# Tuning an antibody Fv against the phosphocarrier protein HPr

The target, an HPr family phosphocarrier protein from Bacillales: MLSHTETMVRIVQEANEFQSSIVLKYNNKFIDAKSLLGLYTTMSDSEEYELHVNGTDAAEATKAMVQVFEKYGLRVKVAAS

The starting antibody Fv: VH: QVQLVQSGAEVKKPGSSVKVSCKASGGSYYQNITSWVRQAPGQGLEWMGWINDETGKENYAQKFQGRVIITADESSNTAYMELNSLKSEDTAVYYCAKEFDRNLGDPPPEGSSYLDIWGQGTMVTVSS VL: DIVLTQTPLSLPVSLGDQASISCRSSQSLADGGAAAFVHWYLQKPGQSPKLLIYKVSNRESGVPDRFSGSGSGTDFTLKISRVEAEDLGVYFCSQLDASLQYTFGAGTKLELK

Predicted structure:
């Protein structure tokens, strides 16, 4: 069983595999999925976040991020491009 | 771009406290993590703690646990570091530093947990 | 709690020399992103530290290509291919560990012979 910190580490590791910027939006705020401190200090499992992905590998990154969020029970909705 | 402006130099007596401010101006914040780092004369960099200015979550280096209080006032874009029970060994330059910052609403660039923007430093001298 | 050991602590050079600075982490944080979070800073005399290299090998904007970073596991290196006068100062490596704490190496002073 992974702690909150360990879960955020796994998400950050997945996000850092991609060149694209990967950002979660909630209440007009943005969380950089590649920042461990940003994720740890801001994310909760009781909120739904918009996933914004931009870059040359955005399709692959979006798929991977949706899968990793689902794996850890975190709610995400892919933003329209 | 974002600038961090710190309060002025202070001279303190042993046993007293100091509170250093760090005001962010310019730009929009993407992440609000502020770290405090100090440097004694002729010495290296020593991380003291961080705060998320928005959520108030914080973490302190074990060496400073119990003596340092880091706070933030989101409405004024100002973070504070208070160090209590000062000793001569606390004579140092105190820096605030932030992870990268960007305009709200722009697609963010690749971010990371590194200290991109540094304040000018605040000299605190502790002497009798 | 990670310890970052920098070597050498003092590196005397002549202008035009190649310089190499080592940063060794007391534990590998591959799962915790250690290689992705090793960063290098330069502090010139009388100035605040400035970010030079982030995430092991990425140069910050405005940093000349004579600077390069590399490494993996516990061993990381900063190289300067041809030292210029503006490169003199103290270099620090840094890492954010899985306990969410920053750590700095002790610094390497790059100075003229």
């Amino acid at each position: 069983m992974l702690s909150h910190t360990e879960t955020m580490v796994r998400i950050v590791q997945e996000a850092n595999e991609f060149q694209s910027s990967i950002v979660l939006k909630y209440n007009n705020k943005f969380i950089d999925a590649k920042s461990l401190l940003g994720l740890y200090t801001t994310m909760s499992d009781s909120e739904e976040y918009e996933l914004h992905v931009n870059g040359t590998d955005a399709a692959e990154a979006t798929k991977a991020m949706v899968q990793v969020f689902e794996k850890y029970g975190l709610r995400v909705k892919v933003a329209a491009s | 771009q974002v600038q961090l402006v710190q309060s002025g130099a202070e001279v303190k007596k042993p046993g007293s406290s100091v509170k250093v401010s760090c005001k962010a101006s310019g730009g929009s914040y993407y992440q609000n993590i502020t770290s405090w780092v100090r440097q004694a004369p002729g010495q290296g960099l020593e991380w003291m703690g961080w705060i998320n200015d928005e959520t108030g979550k914080e973490n302190y280096a074990q060496k400073f646990q119990g003596r340092v209080i880091i706070t933030a006032d989101e409405s004024s874009n100002t973070a504070y570091m208070e160090l209590n029970s000062l000793k001569s060994e606390d004579t140092a330059v105190y820096y605030c530093a932030k992870e990268f910052d960007r305009n709200l609403g722009d697609p963010p660039p690749e971010g990371s947990s590194y200290l991109d923007i540094w304040g000018q430093g605040t000299m605190v001298t502790v002497s009798s | 709690d990670i310890v970052l050991t920098q070597t050498p602590l003092s590196l005397p050079v002549s202008l035009g020399d190649q310089a190499s600075i080592s940063c060794r982490s007391s534990q590998s944080l591959a799962d915790g992103g250690a290689a992705a979070f090793v960063h290098w800073y330069l502090q010139k005399p009388g100035q605040s530290p400035k970010l030079l290299i982030y995430k092991v090998s990425n140069r910050e904007s405005g940093v000349p290509d004579r600077f390069s970073g590399s490494g993996s596991g516990t061993d990381f290196t900063l190289k300067i291919s041809r030292v210029e006068a503006e490169d003199l100062g103290v270099y620090f490596c840094s890492q954010l560990d899985a306990s969410l704490q920053y750590t700095f190496g002790a610094g390497t002073k790059l100075e003229l012979k």

Numbering runs sequentially along each chain. Antibody residues carry a VH or VL label, and unlabelled residues belong to the target.

The site spanned helical surface (including Val9, Val12, Gln13, Asn16, Leu36, Leu37, Tyr40 and Thr41), strands bearing Val23, Phe30, Ile31 and Asp32, and a loop containing Ser35. All structures and outcomes here came from prediction, and real binding may differ. Each candidate was compared with the incumbent, the best design up to that point.

## VH N52H and VH S113D

With VH N52H and S113D, predicted binding was improved. In CDR-H3, VH Ser113 had only grazed Leu36. The aspartate hydrogen-bonded to Ser35 and the backbone of Leu36 and Leu37, and packed against Ser35 and Leu37. Carboxylates suit exposed backbone amides where a helix begins, a plausible source of the gain.

In CDR-H2, VH His52 kept the asparagine's packing on Thr41 but not its hydrogen bonds to Thr41 and Thr42. The pose shifted, and VH Tyr30 moved from Phe30 to Ser35. Both substitutions were carried forward.

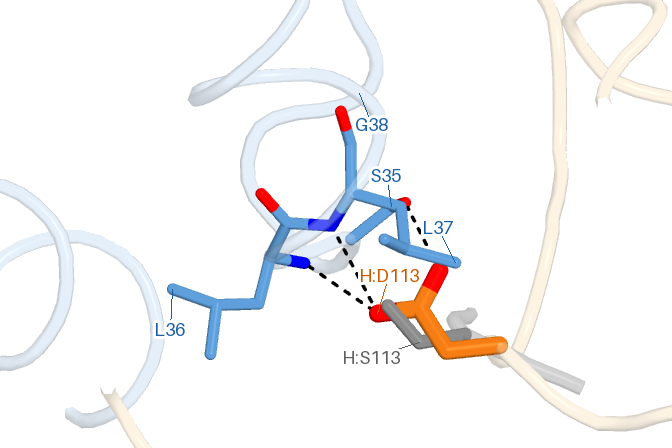
VH S113D beside Ser35, Leu36 and Leu37, with the old side chain gray, the new one orange and target residues blue. Here and below, any dashes link polar atoms that lie close in one sampled model; the discussion ignores those that don't recur across predictions.

## VH K57F and VH G111L

Pairing VH K57F with G111L was predicted to be very damaging. VH Lys57, in CDR-H2, had hydrogen-bonded to the backbone of Tyr40 and Thr41. Phenylalanine has no side-chain donor and kept only the packing on Thr41. In CDR-H3, VH Leu111 added bulk yet, like the glycine, merely brushed Asp32 and Ser35.

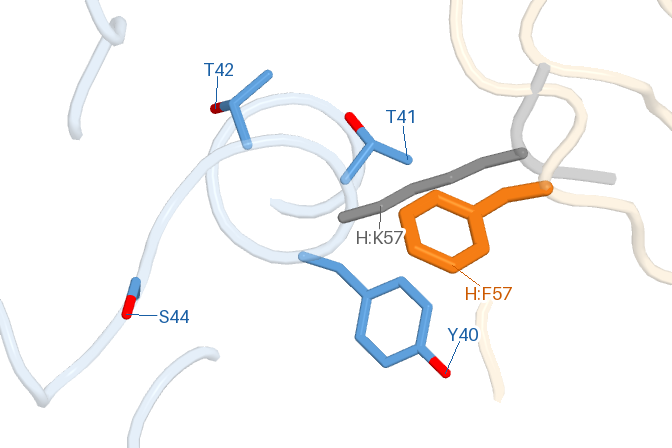
VH K57F near Tyr40 and Thr41.

## VH Q31S and VH E54D

Predicted binding was reduced by VH Q31S with E54D. Serine in CDR-H1 lost the glutamine's packing on Gly38 and hydrogen bond to Thr41. VH Asp54, in CDR-H2, formed a salt bridge with the previously marginal Lys29, but the pose shifted and VH Tyr30 left Ser35. A new charge pair did not guarantee a better interface.

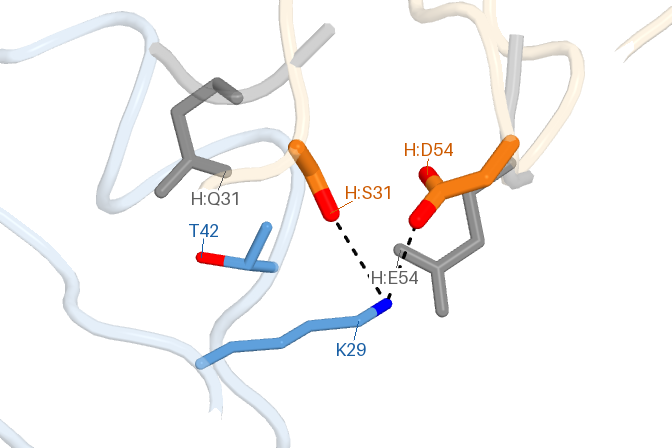
VH Q31S and E54D near Lys29 and Thr42, with the old binder laid onto the new pose.

## VH Q31S and VH N32P

Combining VH Q31S with N32P sharply reduced predicted binding. The serine again made no lasting contact, and VH Tyr30 again left Ser35 as the pose moved. Neither asparagine nor proline at VH 32 engaged the target, so any harm from proline was presumably indirect, through the shape of CDR-H1.

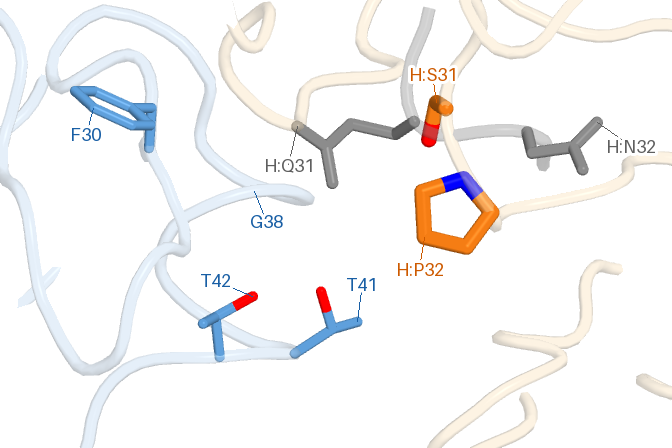
VH Q31S and N32P near Phe30, Gly38 and Thr41.

## VH P109E and VL F37P

VH P109E with VL F37P was predicted to be severely damaging. VH Pro109, in CDR-H3, had rested on Phe30, whereas glutamate put a negative charge near the like-charged Asp32. In CDR-L1, proline forfeited the packing of VL Phe37 against Val12 and Leu36. Repulsion and lost hydrophobic contact could both have contributed.

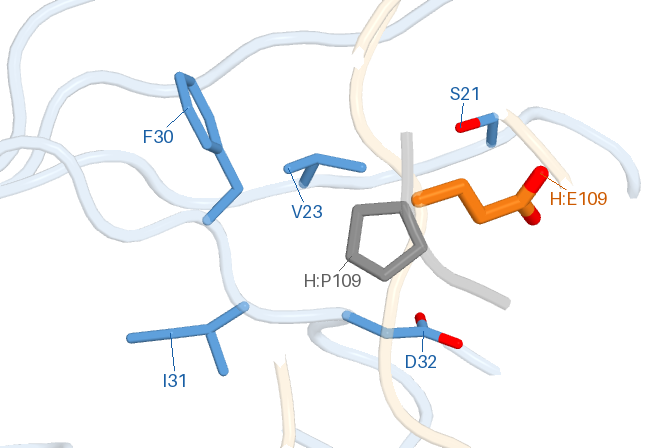
VH P109E near Phe30 and Asp32.

## VH Q31N and VH S112Y

For VH Q31N with S112Y, predicted binding was improved. The shorter VH Asn31 gave up the glutamine's hydrogen bond to Thr41 and only skimmed Leu37 and Gly38, so that bond was evidently dispensable. Neither serine nor tyrosine at VH 112, in CDR-H3, made steady contact.

The substituted residues' own contacts did not explain the gain, though VH Ile33 now packed on Thr41 and VH Pro109 on Asp32. This candidate became the incumbent, retaining both substitutions.

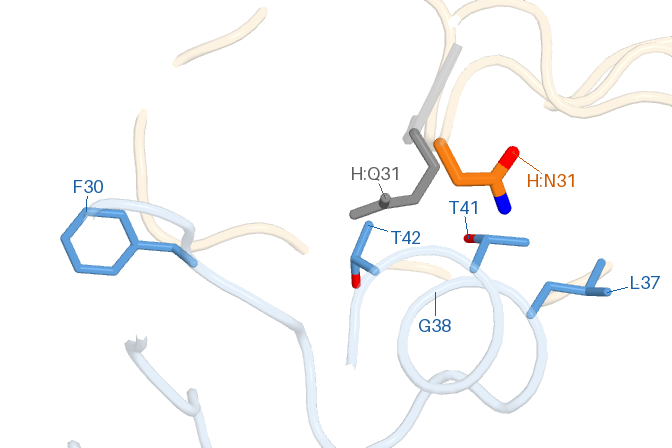
VH Q31N near Leu37, Gly38 and Thr41.

## VH R102Y and VH P109V

Two CDR-H3 substitutions, VH R102Y and P109V, greatly reduced predicted binding. VH 102 had no steady contact before or after, and valine covered the same strand residues as proline: Val23, Phe30, Ile31 and Asp32. However, VH Glu110 gained backbone bonds to the strand, while VH Gly111 lost its backbone bond to Asp32 and VH Asp113 its packing on Leu37. Proline's ring may have held the loop in a more useful shape.

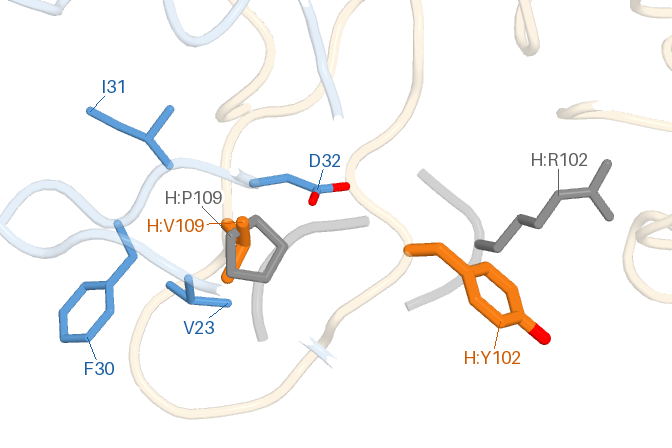
VH P109V and R102Y, with Val23, Phe30, Ile31 and Asp32.

## VH Y30H and VL K55S

The candidate carrying VH Y30H and VL K55S showed much reduced predicted binding. VH Tyr30, in CDR-H1, had packed on and hydrogen-bonded to Ser35, while VL Lys55, in CDR-L2, had bonded to Asn16. Neither shorter replacement held a contact, probably for lack of reach, and the pose shifted.

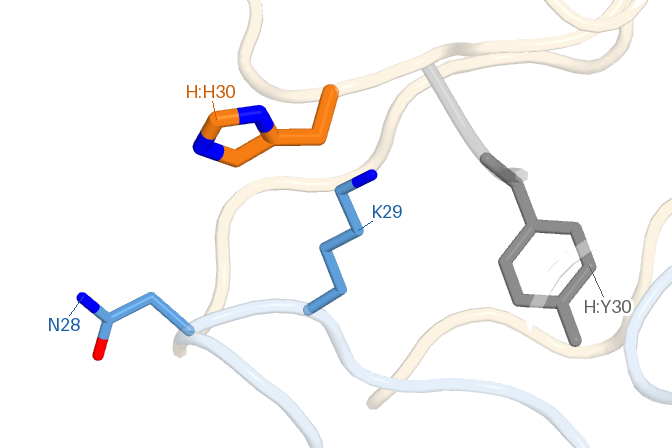
VH Y30H near Asn28 and Lys29, with the old binder laid onto the new pose.

## VH G111S and VH D113S

Together, VH G111S and D113S were predicted to be highly damaging. No reliable binding arrangement emerged, so new contacts could not be read. The pair removed both the carboxylate that engaged Ser35, Leu36 and Leu37 and the flexible glycine bonded to Asp32, and either loss could have mattered.

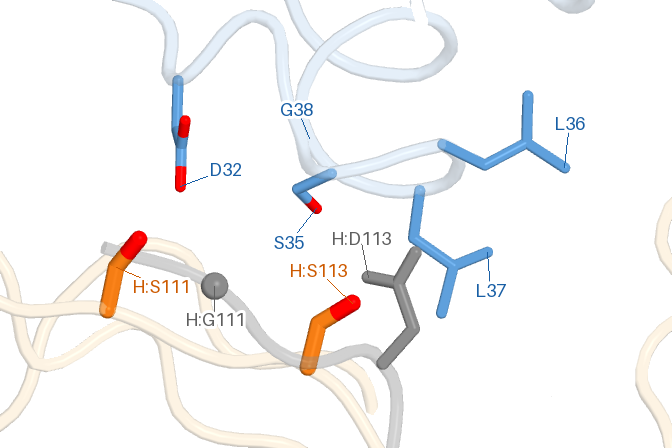
VH D113S and G111S near Asp32, Ser35, Leu36 and Leu37, with the variant laid onto the earlier pose.

## VH G111F and VL A98I

Predicted binding was strongly reduced with VH G111F and VL A98I. In CDR-L3, isoleucine extended the alanine's contact with Val9 to Glu6. VH Phe111 kept the backbone bond to Asp32, but VH Pro109 slipped off Ile31 and Asp32, suggesting that the added ring disturbed the loop.

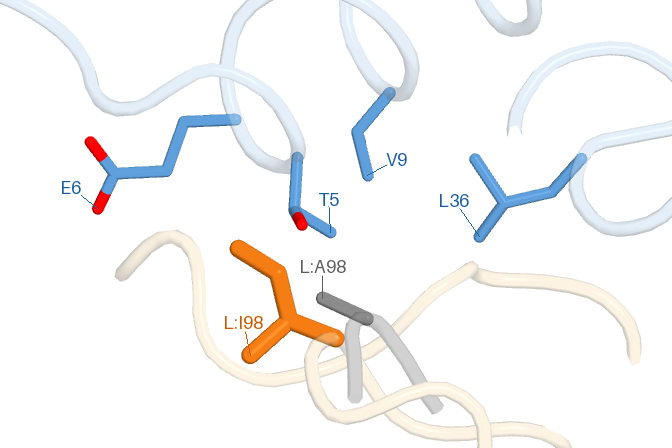
VL A98I near Glu6 and Val9.

## VH Y30W and VH G111Y

Introducing VH Y30W and G111Y was predicted to be very damaging. Tryptophan, lacking tyrosine's hydroxyl, lost Ser35. VH Tyr111 preserved the backbone bond to Asp32, yet VH Pro109 again lost Ile31 and Asp32, as it had beside phenylalanine.

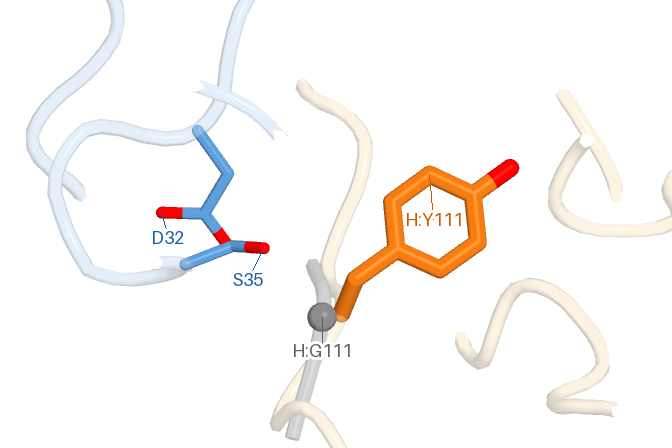
VH G111Y beside Asp32 and Ser35.

## VH P109V and VL A98V

VH P109V with VL A98V reduced predicted binding. VL Val98 added Leu36 to its contact with Val9, a reasonable hydrophobic match. VH Val109 retained proline's strand contacts, but the bond from VH Gly111 to Asp32 disappeared again, consistent with a rearranged loop.

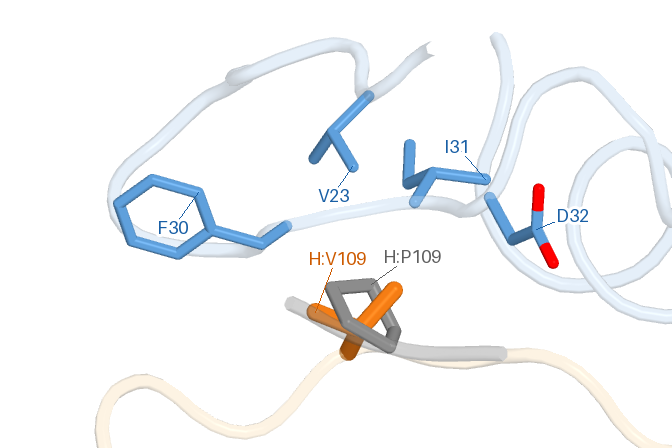
VH P109V against Val23, Phe30, Ile31 and Asp32.

## VH H52N and VH P109V

Reverting with VH H52N alongside P109V was predicted to be severely damaging. The model could not place this antibody with confidence. Because VH Val109 had allowed a defined pose in other candidates, VH His52 may have contributed more than its packing on Thr41 suggested.

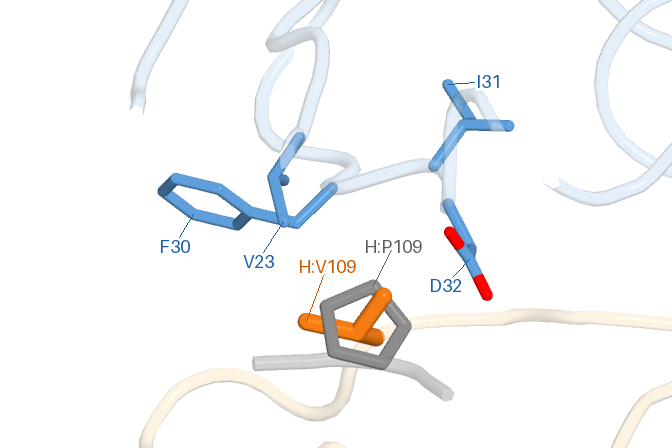
VH P109V, shown with Val23, Phe30, Ile31 and Asp32.

## VH P109V and VL L100M

When VH P109V accompanied VL L100M, predicted binding was reduced. In CDR-L3, flexible methionine added Leu37 to the leucine's contacts with Leu36 and Tyr40. VH Val109 still covered the strands, and VH Arg102 gained a salt bridge with Asp32. These gains apparently did not offset VH Gly111 losing Asp32 and VH Asp113 losing its packing on Leu37.

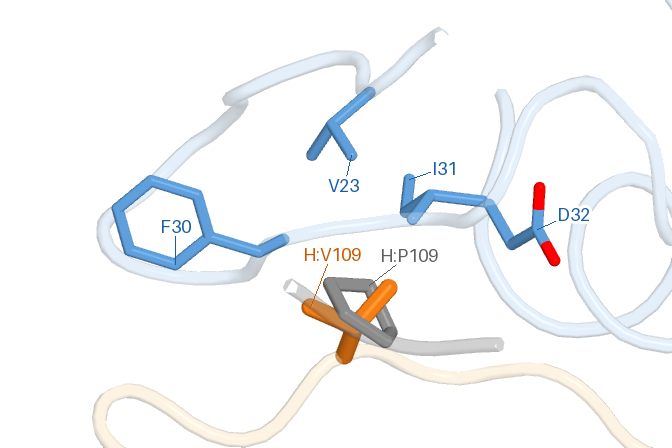
VH P109V near Val23, Phe30, Ile31 and Asp32.

## VH I33L and VL L96F

VH I33L and VL L96F together reduced predicted binding substantially. In CDR-H1, leucine kept Leu37 but lost the isoleucine's contact with Thr41. In CDR-L3, phenylalanine likewise kept Leu37 but lost Leu36. Both remained hydrophobic, so side-chain shape seemed to matter around this helix.

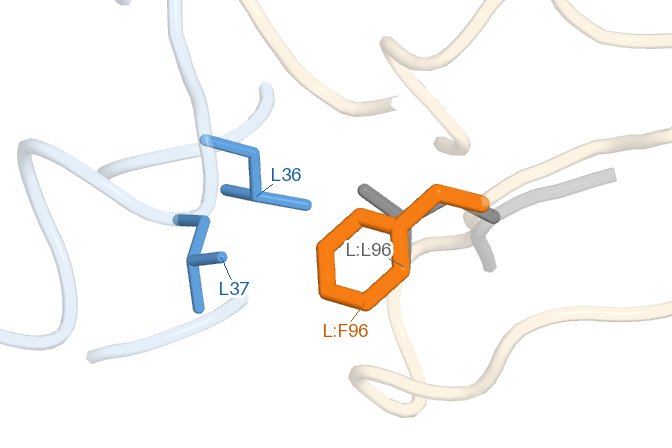
VL L96F beside Leu36 and Leu37.

## VH H52Y and VH E110I

The combination of VH H52Y and E110I was predicted to be highly damaging. VH Tyr52 stayed on Thr41 and added a hydrogen bond to Lys29, while isoleucine in CDR-H3, like the glutamate, scarcely met Asp32. The pose shifted, bringing VH Tyr112 onto Leu37 and Gly38 while VH Asp113 lost its Leu37 packing, apparently a poor exchange.

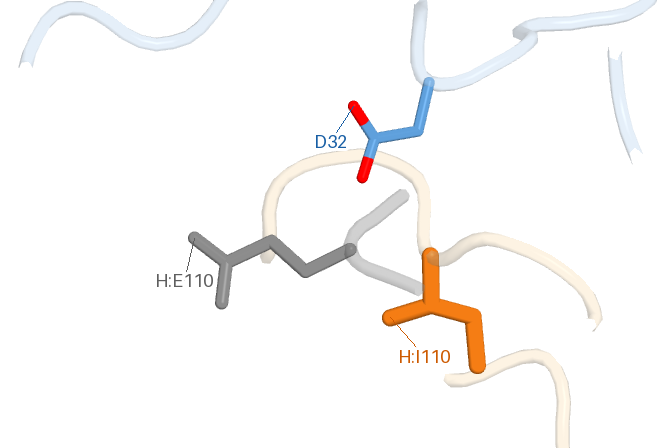
VH E110I near Asp32.

## VH G111V and VL L100M

Predicted binding was markedly reduced by VH G111V with VL L100M. The methionine added Thr5 and Leu37 to its packing, but VH Val111 lost the backbone bond to Asp32 and the pose moved. Every replacement of this glycine had accompanied a large drop, suggesting a need for its compactness or flexibility, although none was tested alone.

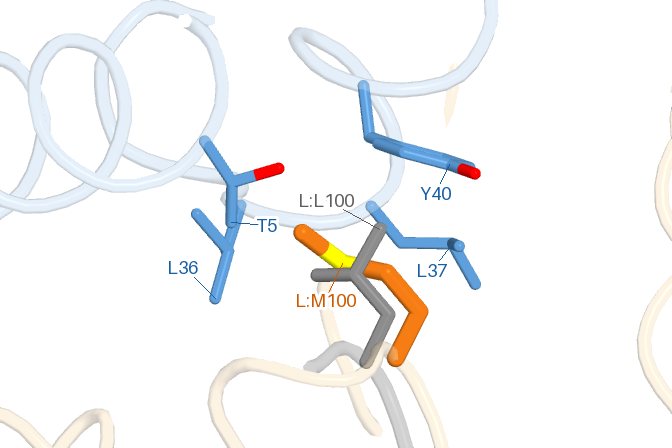
VL L100M among Thr5, Leu36, Leu37 and Tyr40.

## VH Y30F and VL L29Y

With VH Y30F and VL L29Y, predicted binding was reduced. Phenylalanine lost Ser35, as histidine and tryptophan had, implicating the tyrosine hydroxyl. In CDR-L1, VL Tyr29 lost the leucine's backbone hydrogen bond to Gln13 and only grazed Val9.

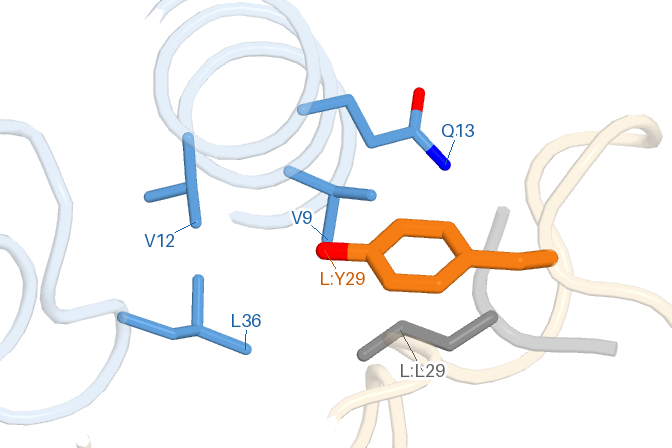
VL L29Y near Val9 and Gln13.

## What this target wants from a binder

The best design carried VH Q31N, N52H, S112Y and S113D. Its predicted binding was greatly improved over the start, with moderate confidence in the modelled interface.

Its sequence: VH: QVQLVQSGAEVKKPGSSVKVSCKASGGSYYNNITSWVRQAPGQGLEWMGWIHDETGKENYAQKFQGRVIITADESSNTAYMELNSLKSEDTAVYYCAKEFDRNLGDPPPEGYDYLDIWGQGTMVTVSS VL: DIVLTQTPLSLPVSLGDQASISCRSSQSLADGGAAAFVHWYLQKPGQSPKLLIYKVSNRESGVPDRFSGSGSGTDFTLKISRVEAEDLGVYFCSQLDASLQYTFGAGTKLELK

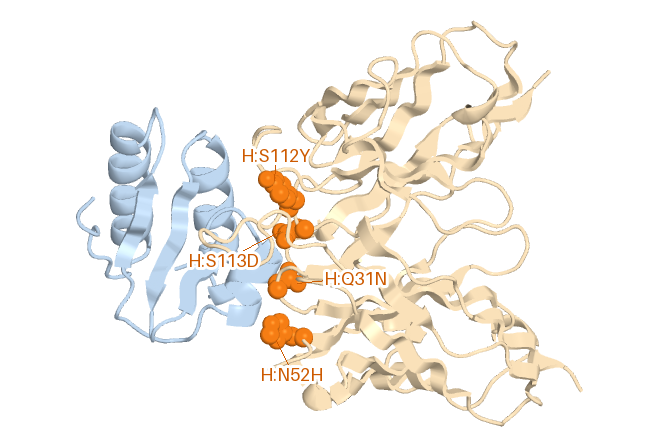
The final complex, with the target pale blue, the binder pale orange and side chains that differ from the start as orange spheres.

Because substitutions came in pairs, individual preferences remained inferences. The predictions favored a carboxylate at VH 113 for Ser35 and the adjoining helix backbone, tyrosine at VH 30 for Ser35, and histidine at VH 52 against Thr41. Along the strands, they favored proline at VH 109 and glycine at VH 111.

The hydrophobic patch around Leu36, Leu37 and Tyr40 was served by VH Ile33 and Trp50 with VL Phe37, Leu96, Leu100 and Tyr102, while small VL Ala98 met Val9. At the edges, VH Lys57 and VL Lys55 supplied hydrogen bonds to the Tyr40 backbone and Asn16.

The predictions argued against a side chain at VH 111, negative charge at VH 109 near Asp32, reshaping the hydrophobic contacts, and gaining peripheral contacts at the expense of those around Ser35 and Leu37.